Researcher: The target is a type II toxin-antitoxin system RelE/ParE family toxin from Parabacteroides.

Target sequence: MTCEWKKTAMAELTKATKYCAKTFGKRVAEKFLDSVDHQILLLAGNPLMGIHVPELDTSRRQYRTLLVHKLFKLVYYVDEKKSVLYIVSLWDVRRAPSTLISRIRKKKT

Starting binder: MSEEERKKKQKKALKKIIKLISKAIEIYDEDKNESHYILNEAMNILSDIDIDDDELWDMYNFGAPDKEGMEKMLKRAKELLAEL

The two are predicted to dock like this:
């Protein structure tokens, strides 16, 4: 199964990576990206390994989360007909869960 | 939160993490997908507690989630519990 990043999720990855590089240095940012890449490879081989989060569900999509770093989760859903996994957010686990729910609901519109 | 309350929360969480990783190892040959799901559940519990241990996170982030990899993670989780 292939993994595709939605534009907002890619922007979040870019922002997280830039923050990490500025705050902790380039080597730490590269290690972070390597961690994300490794977990995405595992996820492509096992799309259902992420925890289903019913609070995020919409009428069309069931959302799952996967920890890809101690501070970050991927939020994704699977389109079985297309055999594609769509990453909709890279979520900082320190932020309030209600903010994530609002972002997922707003993406429908 | 007092230091005693924080350590009690950490011990309770680590005991649960150890049980979940042990179950993930036990079922791996029968249901690899459920094994990986349970391992992810254990790591979500770890993310919720204030334990600063890069070694266990590196094993999860960069290691293969097979029996050998999960046994190393289990050993490290037990070491962390013993250190509290």
């Amino acid at each position: 199964m292939t993994c595709e990043w939605k534009k907002t999720a890619m922007a979040e990855l870019t922002k997280a990576t830039k923050y990490c590089a500025k705050t902790f240095g380039k080597r730490v940012a590269e290690k972070f990206l390597d961690s994300v890449d490794h977990q995405i490879l595992l996820l492509a081989g096992n799309p259902l390994m992420g925890i289903h989060v019913p609070e995020l569900d919409t009428s069309r999509r069931q959302y799952r989360t996967l920890l890809v770093h101690k501070l970050f989760k991927l939020v994704y859903y699977v389109d079985e007909k297309k055999s594609v996994l769509y990453i909709v957010s890279l979520w900082d686990v320190r932020r309030a869960p209600s903010t994530l729910i609002s972002r997922i609901r707003k993406k429908k519109t | 939160m007092s230091e005693e309350e924080r350590k009690k929360k950490q011990k309770k969480a680590l005991k649960k993490i150890i049980k979940l990783i042990s179950k993930a190892i036990e079922i791996y040959d029968e249901d690899k997908n459920e094994s990986h799901y349970i391992l992810n559940e254990a790591m979500n519990i770890l993310s919720d507690i204030d334990i600063d241990d890069d070694e266990l996170w590196d094993m999860y982030n960069f290691g293969a989630p097979d029996k050998e990899g999960m046994e190393k993670m289990l050993k490290r989780a037990k070491e962390l519990l013993a250190e509290l």

Modeller: All structures and effects on binding here are computed predictions, not laboratory measurements.

Researcher: The first step is D58Y. The binder's Asp58 forms a salt bridge with target Lys31. Is the mutant predicted to stick better?

Modeller: No, predicted binding worsens. No reliable binding arrangement emerges, perhaps because neutral tyrosine cannot replace the charge pair.

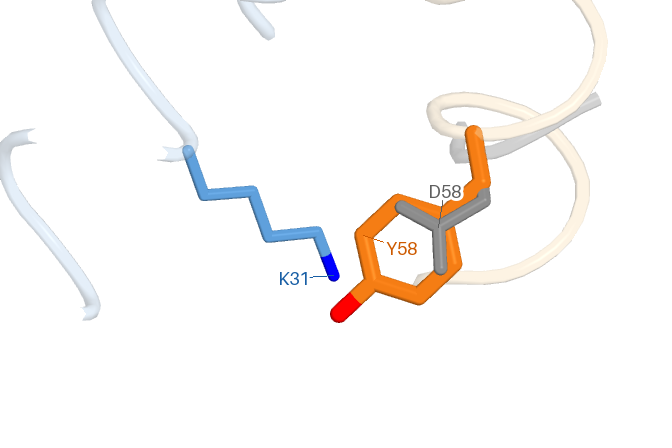
D58Y overlaid on the earlier pose by target Lys31, with the old side chain gray, the new orange and target residues blue. These views use one predicted model apiece and draw its polar contacts as dashes; only those that persist from model to model count as bonds in the text.

Researcher: Gly63 hydrogen-bonds through its backbone to target His38. Is G63L bad news?

Modeller: Yes, modelled binding suffers. The binder's placement becomes uncertain, so this spot may lack room for a side chain.

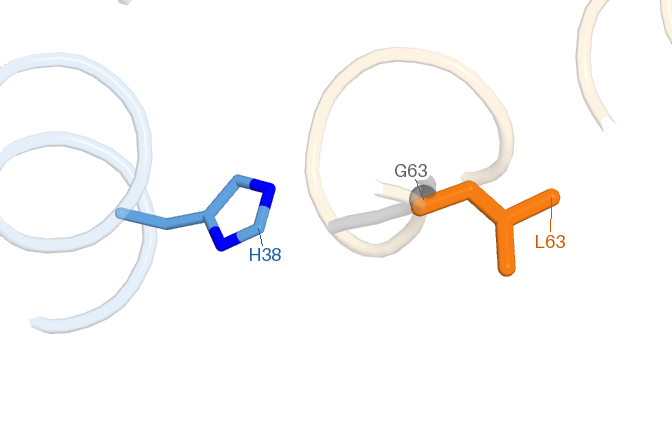
G63L overlaid on the earlier pose, beside target His38.

Researcher: With G63W at that same contact, does the binder become less sticky in the prediction?

Modeller: Yes, it is predicted to be less sticky. The pose is again unreliable, suggesting that glycine's small size or backbone freedom matters.

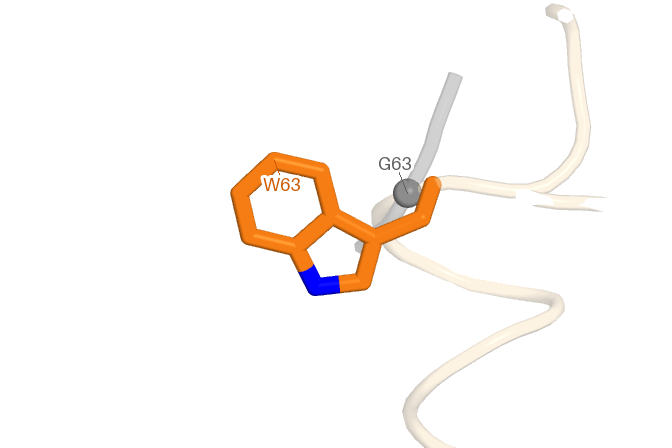
G63W, with no target residue near enough to draw.

Researcher: Phe62 lies against target Lys31, Asp34 and Ser35, and its backbone bonds to His38. How would you classify F62S?

Modeller: Detrimental to predicted affinity. No clear pose results; serine is probably too small to cover that stretch of target helix.

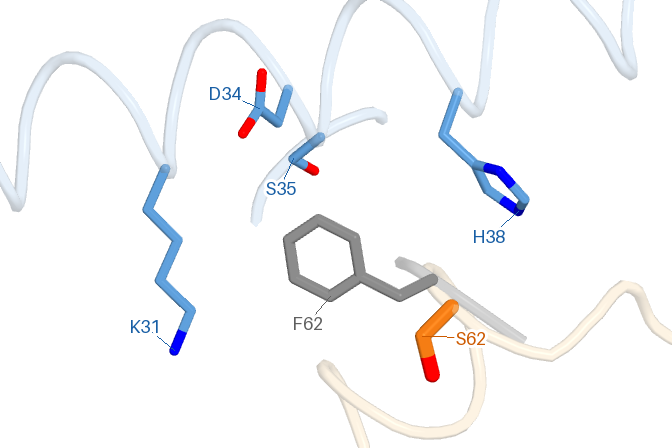
F62S overlaid on the earlier pose, with target Lys31, Asp34, Ser35 and His38.

Researcher: His36 hydrogen-bonds to target Asn46 and touches Met49, while Tyr37 rests on target Gly50 and Ile51. How do you rate H36F+Y37R?

Modeller: Beneficial, by prediction, so both mutations enter the working design. Phe36 meets target Asn46 and Met49, and Arg37 meets target Met49 and Ile51. Binder Asn33 gains a hydrogen bond to the target's Leu48 backbone, while Phe62 loses its bond to target His38. Phenylalanine may suit this largely nonpolar loop, but neither mutation can be credited alone.

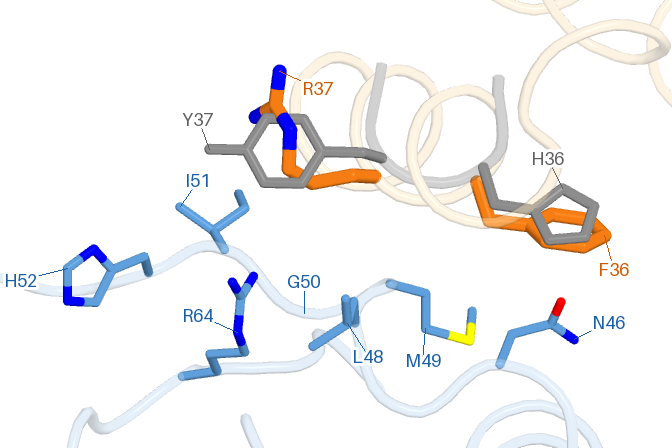
H36F+Y37R, with target residues including Asn46, Met49, Gly50 and Ile51.

Researcher: Glu41 grazes target Ile51, and Asn61 touches target Ser35 with a backbone bond to His38. Does E41D+N61G improve predicted binding?

Modeller: No, it is predicted to be far worse, with no dependable pose. Glycine may loosen the binder's third helix, though either mutation could contribute.

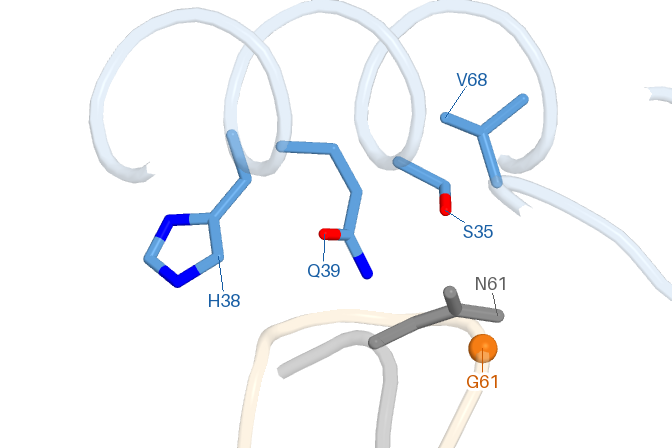
N61G, with target Ser35, His38, Gln39 and Val68.

Researcher: N61L alone replaces that same asparagine. Is it bad news?

Modeller: No, predicted binding rises, and Leu61 joins the working design. It keeps the asparagine's contacts and adds target Gln39, Val68 and His69, plausibly filling a space between helix and strand. Binder Asn44 reaches target Leu67, and Asp54 pairs with target Lys70. Meanwhile, Arg37 leaves target Ile51, and Tyr60 loses hydrogen bonds to target Gln39 and Leu67.

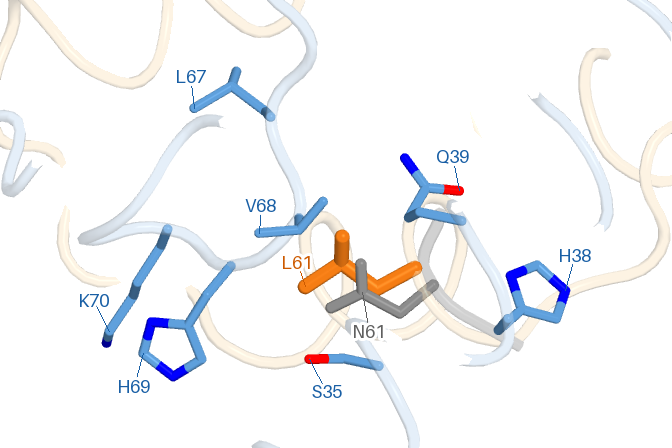
N61L, with target residues including Ser35, Gln39, Val68 and His69.

Researcher: Met43 only brushes target Leu67, and Leu61 occupies that space. Does M43I+L61H weaken the modelled grip?

Modeller: Yes, the predicted loss is large. Ile43 settles against target Leu67 and Tyr60 regains its bond there, but Asn44 loses that contact, and His61 retains only target Ser35. Poorer packing at 61 is a plausible cause, though not an isolated one.

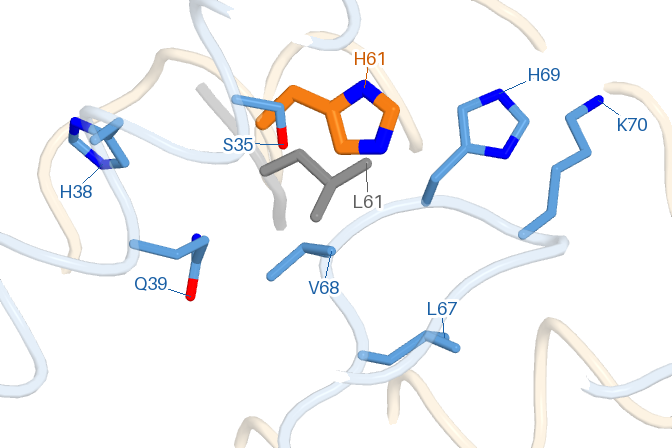
L61H, with target residues including Ser35, Gln39 and Val68.

Researcher: Glu41 now rests against target Ile51. How would you classify E41D alone?

Modeller: Detrimental, as computed. Asp41 still touches target Ile51, but binder Asn33 loses its bond to target Leu48. The local contacts don't explain this; aspartate's weaker helix preference might.

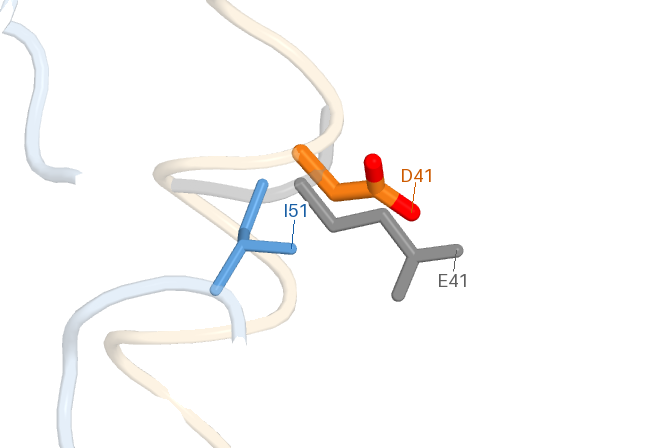
E41D beside target Ile51.

Researcher: Asn40 touches target Ile51 and Leu66 and hydrogen-bonds to the backbone of Thr65 and Leu67. Binder Leu61 spans the target's helix and strand. How does N40R+L61K rate?

Modeller: Very harmful, the prediction says, leaving no trustworthy pose. Arginine may be too long for those backbone bonds, and lysine may bury a charge, but their effects can't be separated.

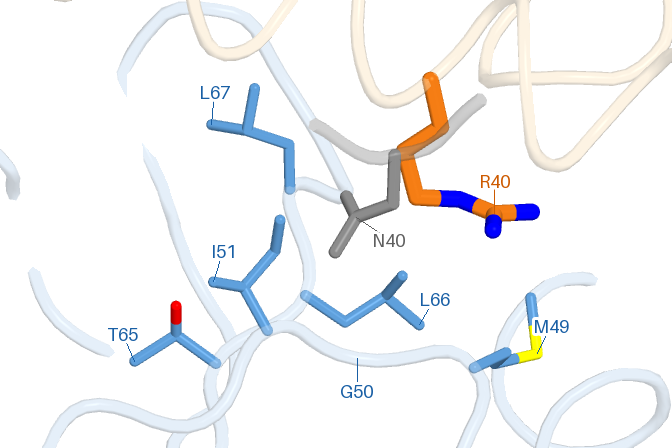
N40R, with target residues including Ile51, Thr65, Leu66 and Leu67.

Researcher: Leu61 contacts target Ser35, His38, Gln39, Val68 and His69. Does L61E help?

Modeller: No, predicted binding falls sharply. Glu61 keeps only target His69 and bonds to the Lys70 backbone. Binder Tyr60 recovers bonds to target Gln39 and Leu67, but Phe36 loses target Leu42 and Asn44 loses target Leu67. The site seems to prefer nonpolar bulk to extra hydrogen bonds.

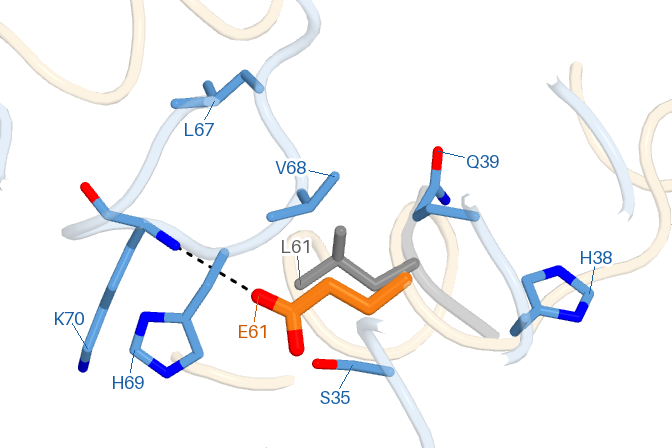
L61E, with target residues including Val68, His69 and Lys70.

Researcher: Arg37 leans on target Met49, and Tyr60 skims target His38, Gln39, Leu66 and Leu67. Is R37K+Y60Q bad news?

Modeller: Yes, computed binding suffers. Lys37 touches target Met49, Gly50 and Ile51, and the Gln60 backbone bonds to target Gln39. Those are gains, so the contacts leave the decline unexplained.

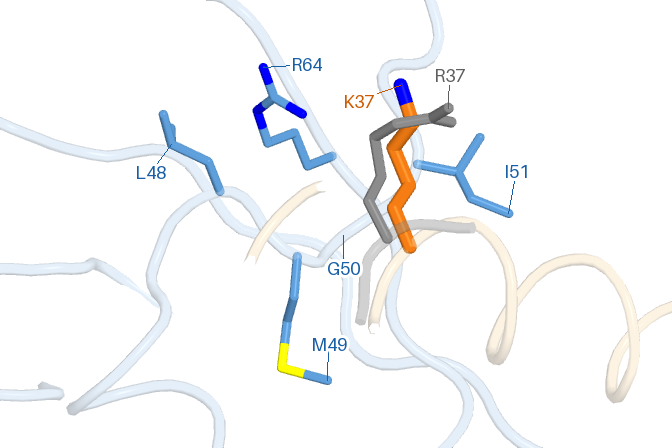
R37K, with target residues including Met49, Gly50 and Ile51.

Researcher: Asn44 sits against target Leu67. Is N44D expected to make the binder less sticky?

Modeller: No, it is predicted to be about equally sticky, and Asn44 stays. Asp44 touches target Ile51 and forms a salt bridge with Lys73, whose benefit may be offset by the cost of shedding water.

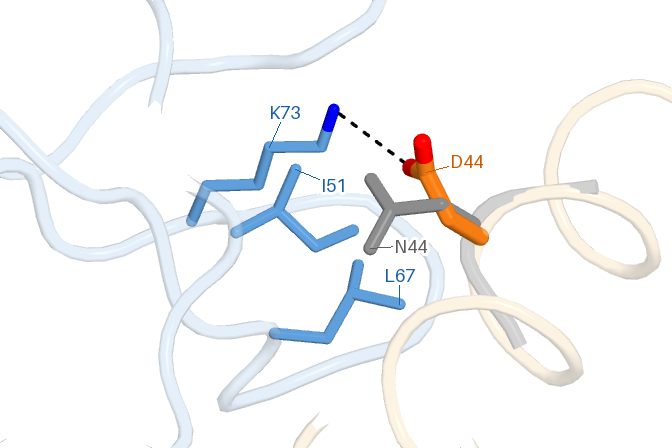
N44D, with target Ile51, Leu67 and Lys73.

Researcher: Phe62 still covers target Lys31, Asp34 and Ser35. Is F62D enhancing, neutral or detrimental?

Modeller: Detrimental to modelled affinity. Asp62 hardly reaches the target, Leu61 loses target Ser35 and His38, and Asn40 loses target Ile51. As with serine, a small polar group apparently cannot replace the ring.

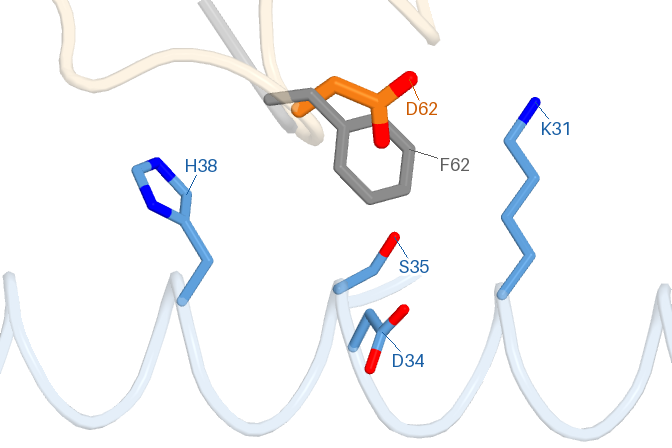
F62D, with target Lys31, Asp34, Ser35 and His38.

Researcher: How do you rate D58P, at the aspartate paired with target Lys31?

Modeller: Most likely very harmful to predicted binding, with no convincing pose. Like tyrosine, proline removes the charge, and it probably distorts the third helix too.

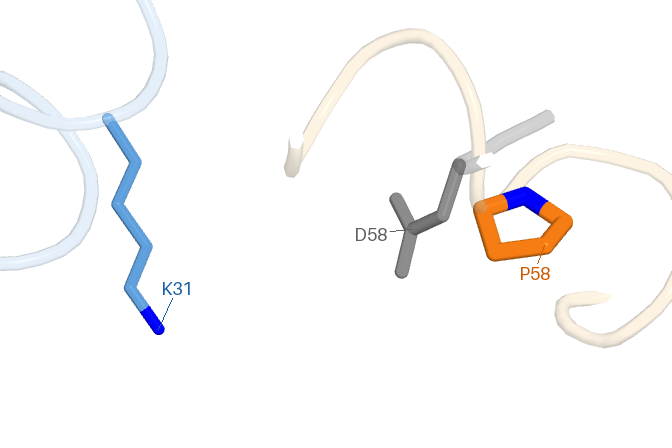
D58P beside target Lys31.

Researcher: Asp52, in a binder loop, forms a salt bridge with target Lys70. Does D52T improve things?

Modeller: No, predicted binding stays roughly where it was, and Asp52 remains. Thr52 makes no lasting target contact. The bridge may be dispensable because binder Asp54 can pair with the same lysine.

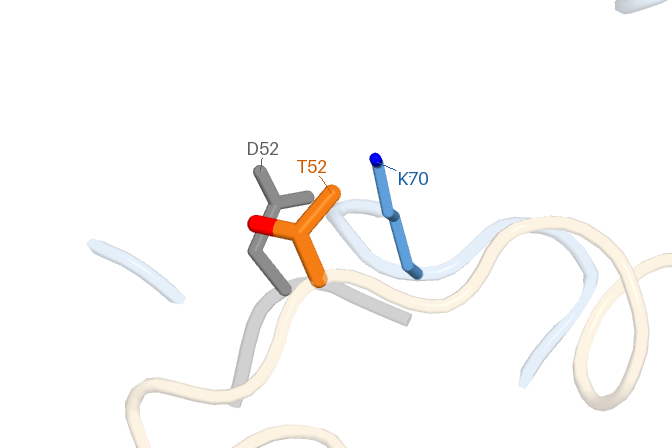
D52T beside target Lys70.

Researcher: Asn33 touches target Asn46 and bonds to the Leu48 backbone, while Phe36 contacts target Leu42, Asn46 and Met49. Is N33Y+F36Y bad news?

Modeller: Yes, modelled binding suffers badly. Tyr33 touches target Asn46 and Pro47 without the backbone bond, Tyr36 loses target Leu42, and Asn40 loses its bond to target Thr65. Together, the larger side chains may displace the binder's second helix.

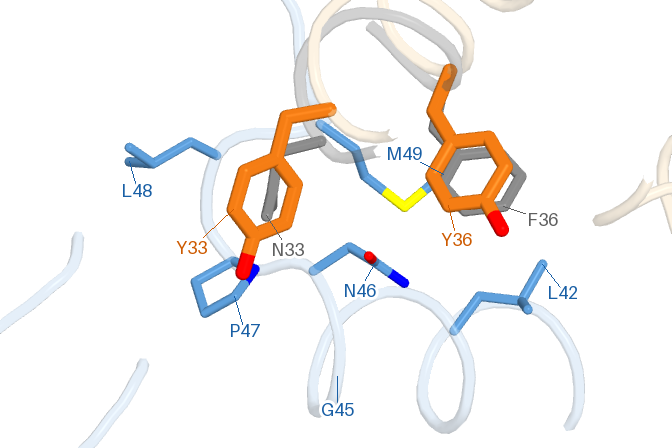
N33Y+F36Y, with target residues including Leu42, Asn46, Pro47 and Leu48.

Researcher: F36V+L61H changes that same phenylalanine and the leucine by target Val68. Does predicted stickiness drop?

Modeller: Yes, it is predicted to drop steeply, and the pose becomes uncertain. Two packing sites may be weakened at once, though each mutation's share is unknown.

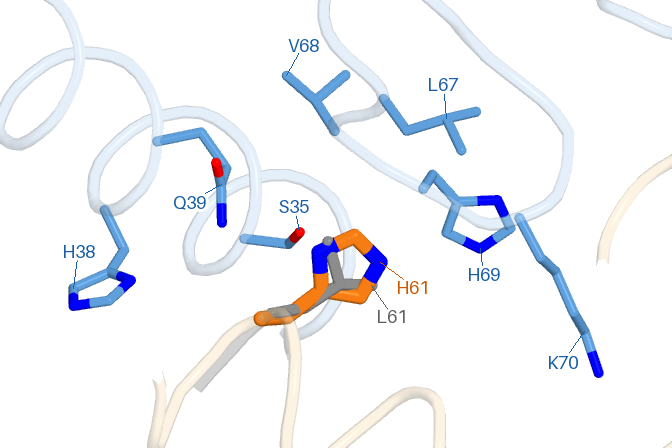
L61H, with target residues including Ser35, Val68 and His69.

Researcher: Pro65, in a binder loop, rests on target Leu42. How would you classify P65K?

Modeller: Enhancing for predicted affinity, so it enters the working design. Lys65 only grazes target His38 and Leu42, and those contacts don't account for the gain.

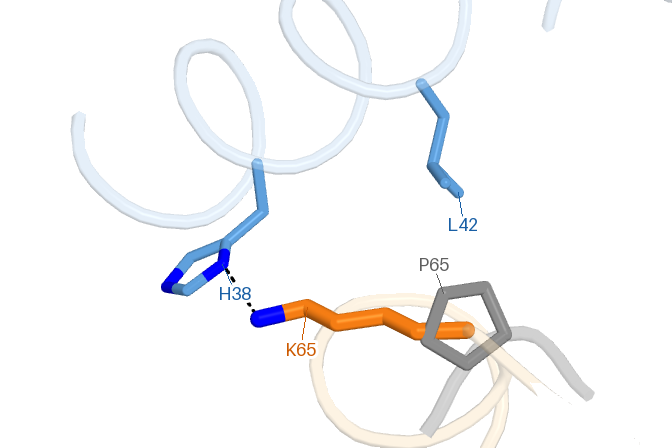
P65K, with target His38 and Leu42.

Researcher: Which design comes out best overall?

Modeller: The one carrying H36F+Y37R+N61L+P65K. It is predicted to bind far better than the start, with a confidently modelled interface.

Final binder: MSEEERKKKQKKALKKIIKLISKAIEIYDEDKNESFRILNEAMNILSDIDIDDDELWDMYLFGAKDKEGMEKMLKRAKELLAEL

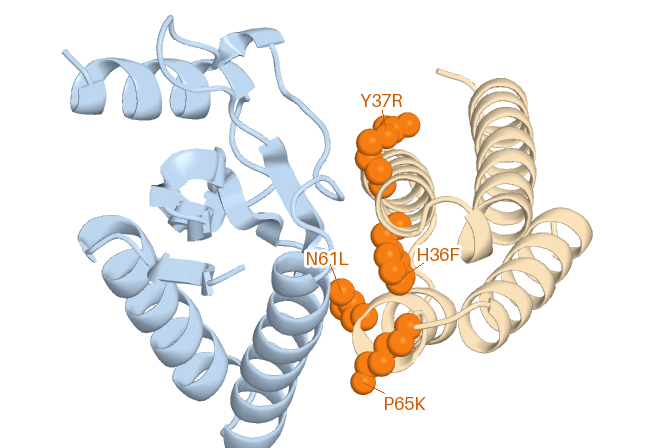
The final complex, with the target pale blue, the binder pale orange and side chains that differ from the start as orange spheres.

Researcher: What does this target want from a binder?

Modeller: On the binder's third helix, the predictions favor nonpolar Leu61 between the target's helix and strand, aromatic Phe62 against that helix, acidic Asp58 facing target Lys31, and glycine at 63. Trp57 lies on target Leu67 and Lys70, though no mutation tests it.

On the second helix, they favor Phe36 and Arg37 together by target Met49, with glutamate at 41. The compact amides of Asn33 and Asn40 bond to the target's backbone and look worth keeping, although both are changed only in pairs. Lysine is preferred to proline at 65, while salt bridges from 44 and 52 make little difference.

The predictions argue against polar or charged residues at 61, small polar ones at 62, bulk at 63, and tyrosine or especially proline at 58.